# Reshaping a nanobody interface on a helix-turn-helix protein

The target, a helix-turn-helix domain containing protein from Thiotrichaceae (possibly one domain of it): MKFAQPIPEEIRVTLQEMYMNHPTFRCRQRAQAILLSTRGFTLAELWSILDVRRDAISEWLDRWEHEGLLGLYDRPRSGCPRIYTEAEVALLKTLVDEEPRQIKTAQTKLADLTQKVASTSTLKRLLKKSSTTSGSGCVTH

The starting binder, a nanobody: QVQLVESGGGLVQAGGSLRLSCAASGSISNSFMMGWYRQAPGKQRELVAAILSNGKIDYADSVKGRFTLSRDNAKNTVYLQMNSLKPEDTAVYYCNVDSKGDYWGQGTQVTVSS

A model of the two together, with the target as the first chain:
Amino acid sequence: MKFAQPIPEEIRVTLQEMYMNHPTFRCRQRAQAILLSTRGFTLAELWSILDVRRDAISEWLDRWEHEGLLGLYDRPRSGCPRIYTEAEVALLKTLVDEEPRQIKTAQTKLADLTQKVASTSTLKRLLKKSSTTSGSGCVTH
Amino acid sequence: QVQLVESGGGLVQAGGSLRLSCAASGSISNSFMMGWYRQAPGKQRELVAAILSNGKIDYADSVKGRFTLSRDNAKNTVYLQMNSLKPEDTAVYYCNVDSKGDYWGQGTQVTVSS
Repeated sequence: MKFAQPIPEEIRVTLQEMYMNHPTFRCRQRAQAILLSTRGFTLAELWSILDVRRDAISEWLDRWEHEGLLGLYDRPRSGCPRIYTEAEVALLKTLVDEEPRQIKTAQTKLADLTQKVASTSTLKRLLKKSSTTSGSGCVTH
Repeated sequence: QVQLVESGGGLVQAGGSLRLSCAASGSISNSFMMGWYRQAPGKQRELVAAILSNGKIDYADSVKGRFTLSRDNAKNTVYLQMNSLKPEDTAVYYCNVDSKGDYWGQGTQVTVSS
């Protein structure tokens, strides 16, 4: 599946509004992918433009084809709450950059600043995960 | 409402160059994308080159290294510099600006003789 099918003007406007204004970065990115695909951008072009994996683009096109707009939203995840905001993950990166070999120090400082406590294993996973994608990490034990 | 006027097409020998221009009647600085498509006889319209809202420029593989897309926001104009032209580049070239509306020019013929 290489391209989204052509869409009516009212759907195009809705996707442009989602791309411009939706609060969730990944939802904006998915809307952009659909819009560009309807305009003849290949999977390879979308992968490069959006800096995401090719299989992610293919998955987004499949969800769009099957579910329409609903396919572009983050799916609910039961039993897997997000512990830190994007701002808090950025703060964690800053704390680790100050003392790269002392994750427990970053853990303590982050807990003091956010009033949330996560294991060092969770923090290491957040640092690894955030280097590859942003916005919707879910941390499990 | 945006009107688009293409110019710069014509007949050229293989290996030659042309510069296409697309003048817009309104601002293009906030467009989702702008660029050029082409349609050869009996074929579907295909993307040639586009500049996106973040400034990134994308080229079809068949034209990379030969074509250069640029814009002048002060003049509301998009340019396509086409070098090392080949007979397979023969097509009608359409300017497209996708913003609050989806706007297309009427097209300009480019013919590359061998």

Residues are numbered sequentially along each chain as shown, not by an antibody scheme. Everything below, structures and outcomes alike, comes from a structural model: these effects are likely, but no experiment has verified them.

## The site

Helix-turn-helix domains are best known for binding DNA. The nanobody sits on a surface made mostly of target helices, with E9, R12, V13, Q16 and Y19 on one stretch, Q32, L35, L36 and R39 on another, and E45 and I49 beyond. The target's G40 and F41 lie in a loop between these last two groups. The surface is therefore mixed: a greasy patch around L35, L36, F41 and I49, two arginines, and scattered acids.

In the starting design, F32 in CDR1 packs against Y19, Q32, L35 and L36, while M33 lies on R39 and F41. In CDR2, L52 covers L36, F41 and I49, S53 hydrogen-bonds to Y19, and D58 sits near F41, E45 and I49. CDR3 handles the arginines: D98 forms salt bridges with R12 and R39, D102 forms another with R39, and N96 hydrogen-bonds to R39. From the framework, the Y37 side chain hydrogen-bonds to the backbone of R39, and L47 packs on F41.

## Trial 1: D58E

This mutation lengthens an acid at the end of CDR2, and its predicted effect on binding is negligible. D58 packs on the target's F41, E45 and I49, with its negative charge uncomfortably near that of E45. E58 keeps F41 and I49 but no longer packs on E45. The close like-charge contact goes too, which may offset the lost packing. The starting design remains the working design.

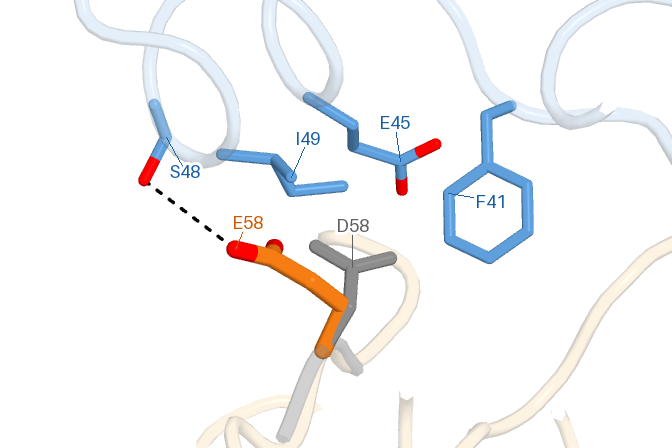
D58E near target residues F41, E45, S48 and I49, with the old side chain in gray, the new one in orange and the target's residues in blue. In every panel, a dashed line is a polar contact in that particular model; only those that persist from model to model count as bonds in the text.

## Trial 2: D98G

Removing the side chain at position 98, in CDR3, is predicted to diminish binding by a large margin. D98 bridges the target's R12 and R39, hydrogen-bonds to Q16 and packs on R39. Glycine has no side chain with which to do any of this, a likely reason for the loss. The model settles on no reliable placement for the variant, so its new contacts cannot be read. D98 stays.

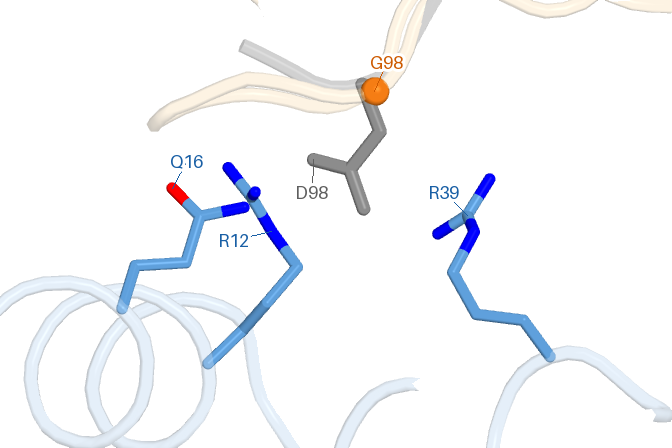
D98G laid onto the earlier design's pose, with target residues R12, Q16 and R39.

## Trial 3: D58N and S99Q

This pair, one mutation in CDR2 and one in CDR3, is predicted to improve binding plainly. N58 holds the same packing on F41, E45 and I49 as D58 did, and adds a hydrogen bond to E45. Trading a charged acid for a neutral amide probably turns a repulsive neighbor into a partner.

The CDR3 change looks less helpful on paper: S99 gives up its backbone hydrogen bond to the target's R12, Q99 only grazes Q16, and neighboring K100 loses its own backbone bond to R12. The contacts point toward N58, but the two mutations are never separated. Both enter the working design.

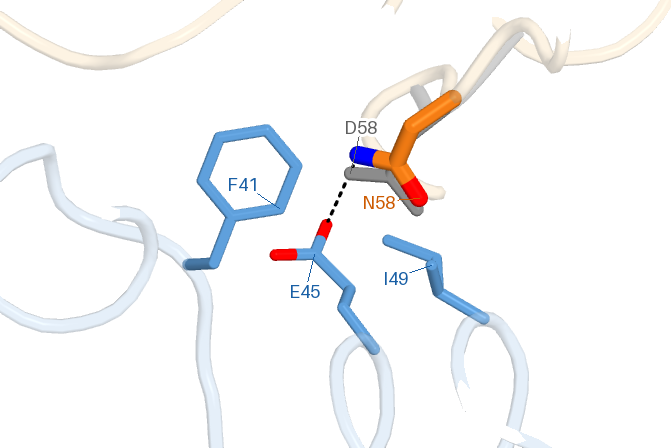
D58N beside target residues F41, E45 and I49.

## Trial 4: N58H and K100P

Changing CDR2 and CDR3 together again, this pair is strongly disfavored by the calculation. H58 reproduces the contacts of N58, including the hydrogen bond to E45, so the trouble doesn't show at that position. K100 has only marginal contact with the target's E9, V13 and Q16, and P100 packs on Q16.

The visible losses lie elsewhere: the Y37 bond to the backbone of R39, the packing of L52 on L36, and the N96 bond to R39. Proline's rigid ring may disturb the CDR3 loop, though the pair leaves this unproven. N58 and K100 are retained.

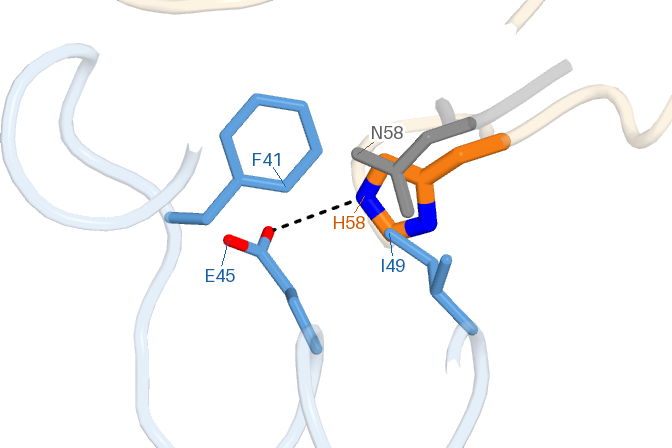
N58H beside target residues F41, E45 and I49.

## Trial 5: F32L and K100Y

With one mutation in CDR1 and one in CDR3, this variant is expected to be a weaker binder. L32 still packs on Y19, L35 and L36 but loses Q32, as might be expected of a smaller side chain without an aromatic ring. Y100, by contrast, gains a good deal: packing on V13, Q16 and E17, a hydrogen bond to E17, and a backbone hydrogen bond to Q16.

Those gains come with the loss of the N58 bond to E45 and the N96 bond to R39. Which mutation is responsible can't be told from this trial. The working design is unchanged.

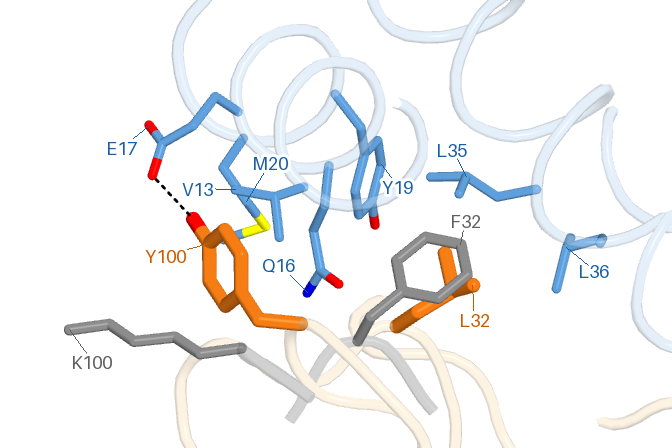
F32L and K100Y with target residues V13, Q16, E17, Y19, M20, L35 and L36.

## Trial 6: F32W and D98Q

Here a larger aromatic in CDR1 joins a neutral amide in CDR3, and the pair is predicted to impair binding severely. F32 fills a pocket lined by Y19, Q32, L35 and L36, while D98 carries the salt bridges to R12 and R39. Glutamine cannot supply that negative charge, and tryptophan may be too bulky for the space F32 occupies. No trustworthy arrangement emerges for either new side chain, so the blame cannot be divided. F32 and D98 stay.

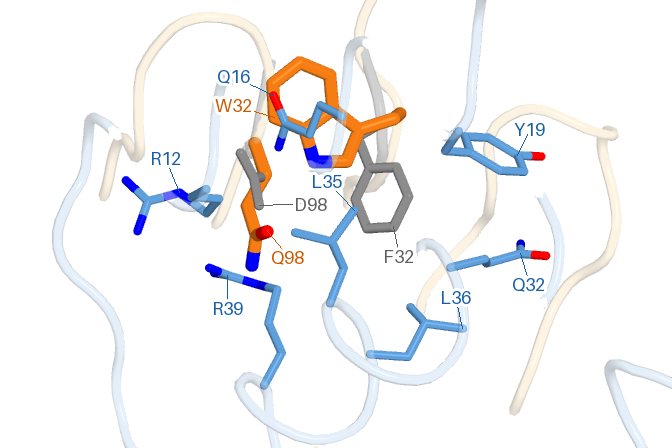
F32W and D98Q laid onto the earlier design's pose, with target residues R12, Q16, Y19, Q32, L35, L36 and R39.

## Trial 7: D98I

Replacing the same CDR3 acid with a greasy, branched side chain is predicted to boost binding plainly. On contacts alone this is surprising. D98 gives up its salt bridges to R12 and R39 and its hydrogen bond to Q16, and I98 keeps only the packing on R39. M33 also stops packing on R39, and the N96 bond to R39 disappears.

The one listed gain is a backbone hydrogen bond from K100 to R12. Perhaps a hydrophobic side chain is simply easier to bury here than a charged one, but the contacts don't settle it. I98 joins N58 and Q99 in the working design.

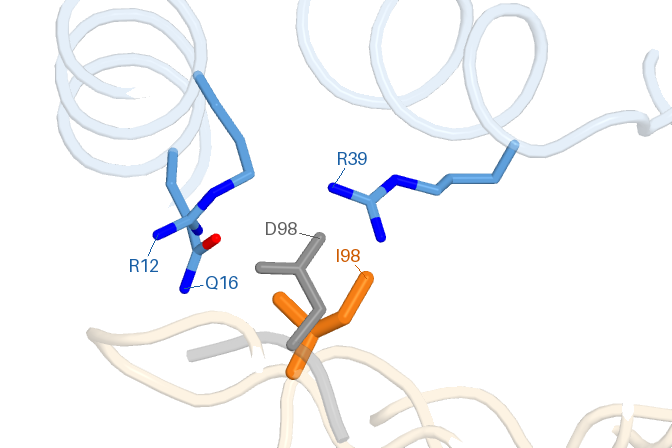
D98I with target residues R12, Q16 and R39.

## Trial 8: F32V and L52V

Trimming two hydrophobic side chains at once, in CDR1 and CDR2, is predicted to weaken binding drastically. F32 packs on Y19, Q32, L35 and L36, and L52 on L36, F41 and I49, so together they cover much of the target's greasy patch. Valine is smaller than either and probably leaves that patch underfilled. The modelled placement is too uncertain to show what the valines touch, or which one matters more. Both original residues remain.

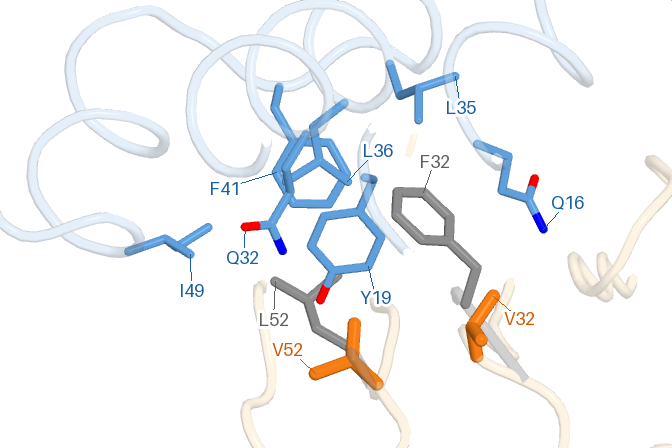
F32V and L52V laid onto the earlier design's pose, with target residues Q16, Y19, Q32, L35, L36, F41 and I49.

## Trial 9: G101A

Adding a single methyl group in CDR3 leaves predicted binding essentially level. G101 has only a light contact with the target's R12, and A101 touches E9 and R12 just as lightly. So small an addition at the margin of the interface has little to work with. G101 stays.

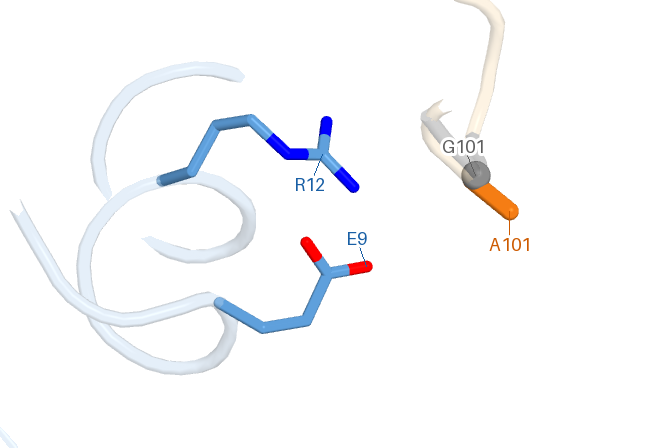
G101A with target residues E9 and R12.

## Trial 10: D102L

Exchanging this CDR3 acid for leucine has a strongly negative predicted effect. D102 forms a salt bridge with the target's R39, although it also lies near the like charge of E9. Leucine would relieve the second contact but cannot replace the first, and the loss of that ionic partner is the likelier explanation. The variant has no dependable modelled pose to examine. D102 is kept.

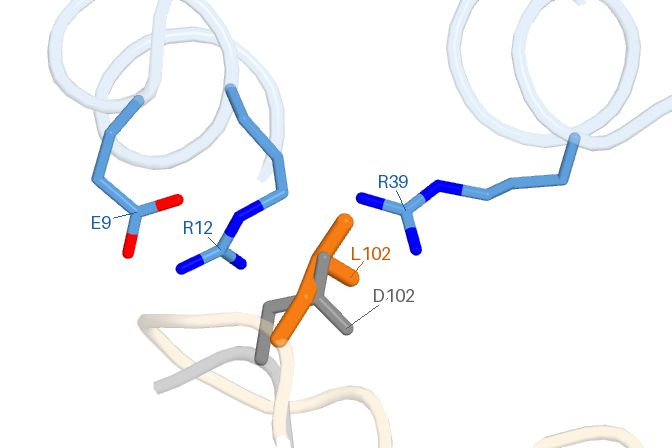
D102L laid onto the earlier design's pose, with target residues E9, R12 and R39.

## Trial 11: S53W

Putting a large aromatic in place of a small polar residue in CDR2 is predicted to make no real difference. S53 hydrogen-bonds to the target's Y19. W53 drops that bond and packs instead on Q32, L36 and L50, while K56 gains a side-chain bond to the backbone of S48 and D102 packs on R12. New hydrophobic contact seems merely to pay for the lost polar one. S53 remains.

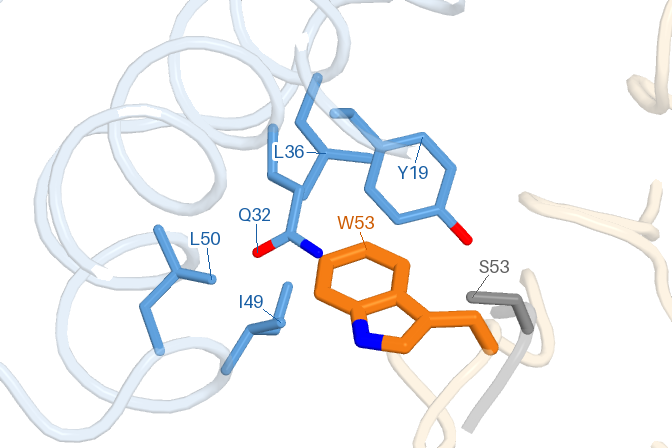
S53W with target residues Y19, Q32, L36, I49 and L50.

## Trial 12: S53D

An acid at the same CDR2 position is favored by the calculation, with a plain gain. D53 keeps the hydrogen bond to Y19 that S53 made and also packs on that tyrosine. Elsewhere, N96 regains its hydrogen bond to R39. Aspartate is slightly larger than serine yet still polar, which probably lets it add contact without giving up the bond. The working design now carries D53, N58, I98 and Q99.

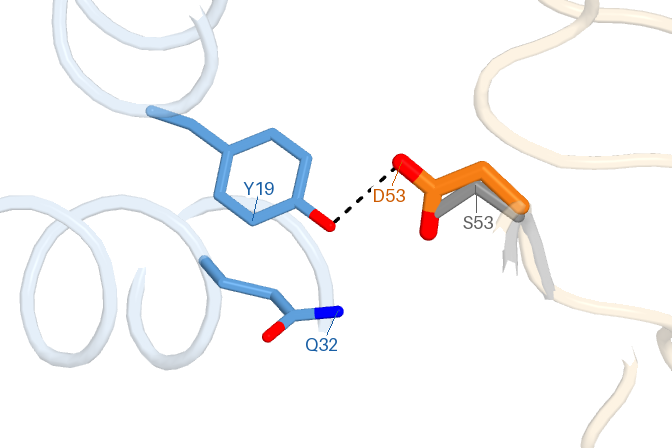
S53D with target residues Y19 and Q32.

## Trial 13: I98E

Restoring a negative charge at position 98, on a longer side chain than the original aspartate, is predicted to impair binding severely. I98 packs on R39. E98 exchanges that for salt bridges with R12 and R39 and a hydrogen bond to Q16, an apparently richer set. The contacts therefore don't explain the result, though the cost of burying a charge may outweigh what the arginines return. I98 stays.

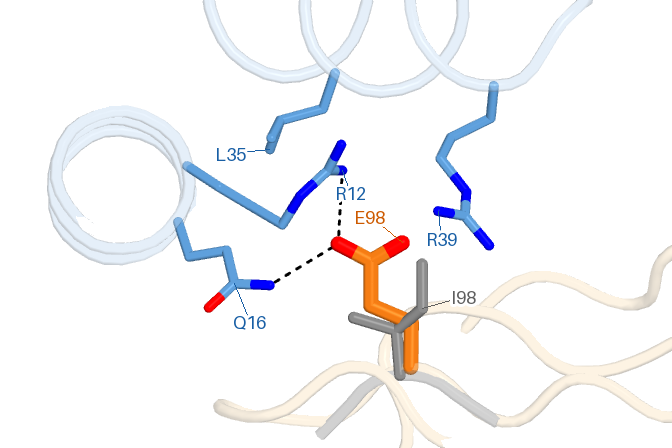
I98E with target residues R12, Q16, L35 and R39.

## Trial 14: F32L

Tested alone this time, the CDR1 mutation is expected to give a weaker binder. F32 packs on Y19, L35 and L36. L32 shifts to Q16, Y19 and M20, abandoning both leucines, while L52 loses F41 and N58 loses its bond to E45. The smaller, non-aromatic side chain probably fills the greasy pocket less well. The phenylalanine is retained.

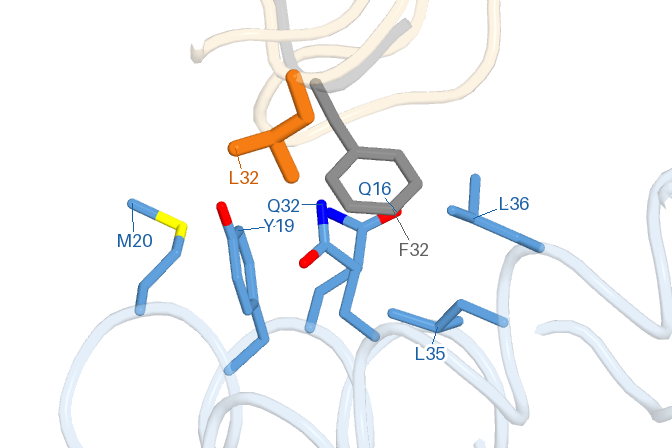
F32L with target residues Q16, Y19, M20, Q32, L35 and L36.

## Trial 15: M33W and I98R

Enlarging M33 in CDR1 while placing a positive charge at 98 in CDR3 is predicted to diminish binding greatly. M33 packs on R39 and F41, and I98 on R39. An arginine at 98 would bring positive charge toward the target's own R12 and R39, a plausible source of repulsion. The model finds no convincing pose, however, and the contribution of W33 remains unknown. Neither mutation is carried forward.

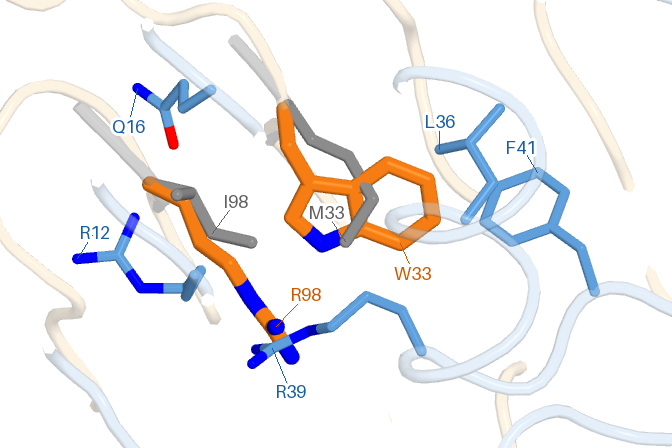
M33W and I98R laid onto the earlier design's pose, with target residues R12, Q16, L36, R39 and F41.

## Trial 16: N58K and G101D

For this pair in CDR2 and CDR3, the predicted effect is negative and large. K58 does form a salt bridge with E45, replacing the hydrogen bond of N58, but it no longer packs on I49. Meanwhile D101 brings a negative charge close to the target's E9, a likely penalty. Y37 also loses its bond to the backbone of R39, and L47 its packing on F41. The two mutations can't be judged separately, and N58 and G101 stay.

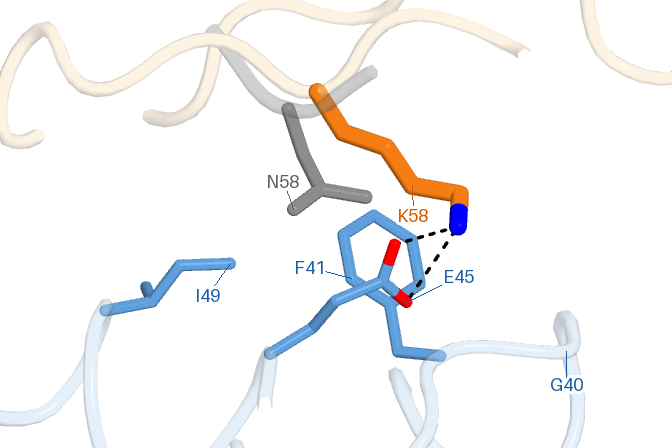
N58K with target residues G40, F41, E45 and I49.

## Trial 17: I98L

Swapping one greasy CDR3 side chain for another of the same size leaves predicted binding about where it was. I98 packs on R39, and L98 reaches R12 and Q16 as well. The wider contact brings no clear benefit, perhaps because the hydrophobic character is much the same. The working design keeps I98.

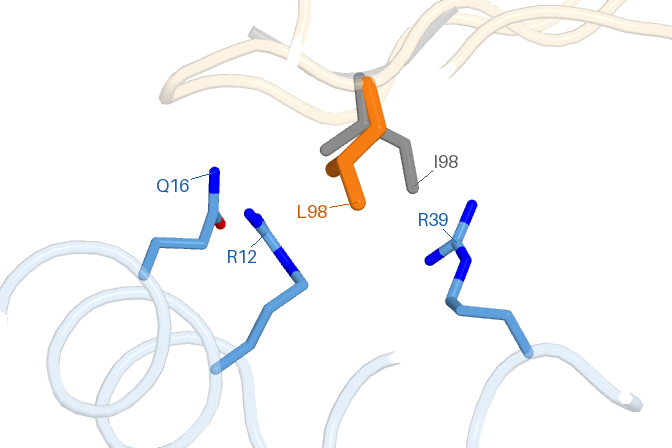
I98L with target residues R12, Q16 and R39.

## The final design

The best design overall carries S53D, D58N, D98I and S99Q, and is predicted to bind far more strongly than the starting nanobody: QVQLVESGGGLVQAGGSLRLSCAASGSISNSFMMGWYRQAPGKQRELVAAILDNGKINYADSVKGRFTLSRDNAKNTVYLQMNSLKPEDTAVYYCNVIQKGDYWGQGTQVTVSS

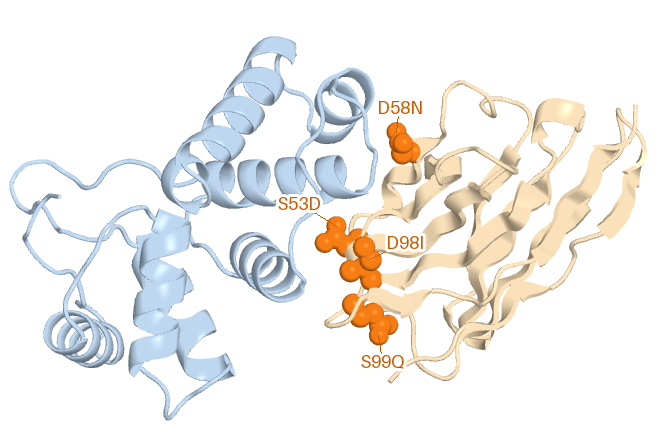
The whole final complex, with the target in pale blue, the binder in pale orange and the side chains that differ from the start as orange spheres.

## What this target wants from a binder

The predictions favor a binder that fills the greasy patch, answers R39, and places polar groups carefully around the edge. Position 32 wants phenylalanine against Y19, L35 and L36: leucine is weaker even on its own, while valine and tryptophan fail only in company. L52 covers L36, F41 and I49, and is best left alone, though its one replacement was also paired.

Position 98 favors isoleucine or leucine. Aspartate serves in the starting design, but glycine and glutamate are both poor, the latter despite its salt bridges, so a longer list of contacts is no guarantee. Nearby, D102 should keep its negative charge for R39.

At position 53, aspartate suits Y19 better than serine or tryptophan. At 58, a neutral asparagine that can hydrogen-bond to E45 looks preferable to an acid, though its gain arrived together with S99Q. Lysine and histidine there were tried only beside CDR3 changes, so their poor showing is not conclusive.

The things to avoid are undersized side chains over the hydrophobic patch and, more tentatively, proline at 100 or added negative charge near E9.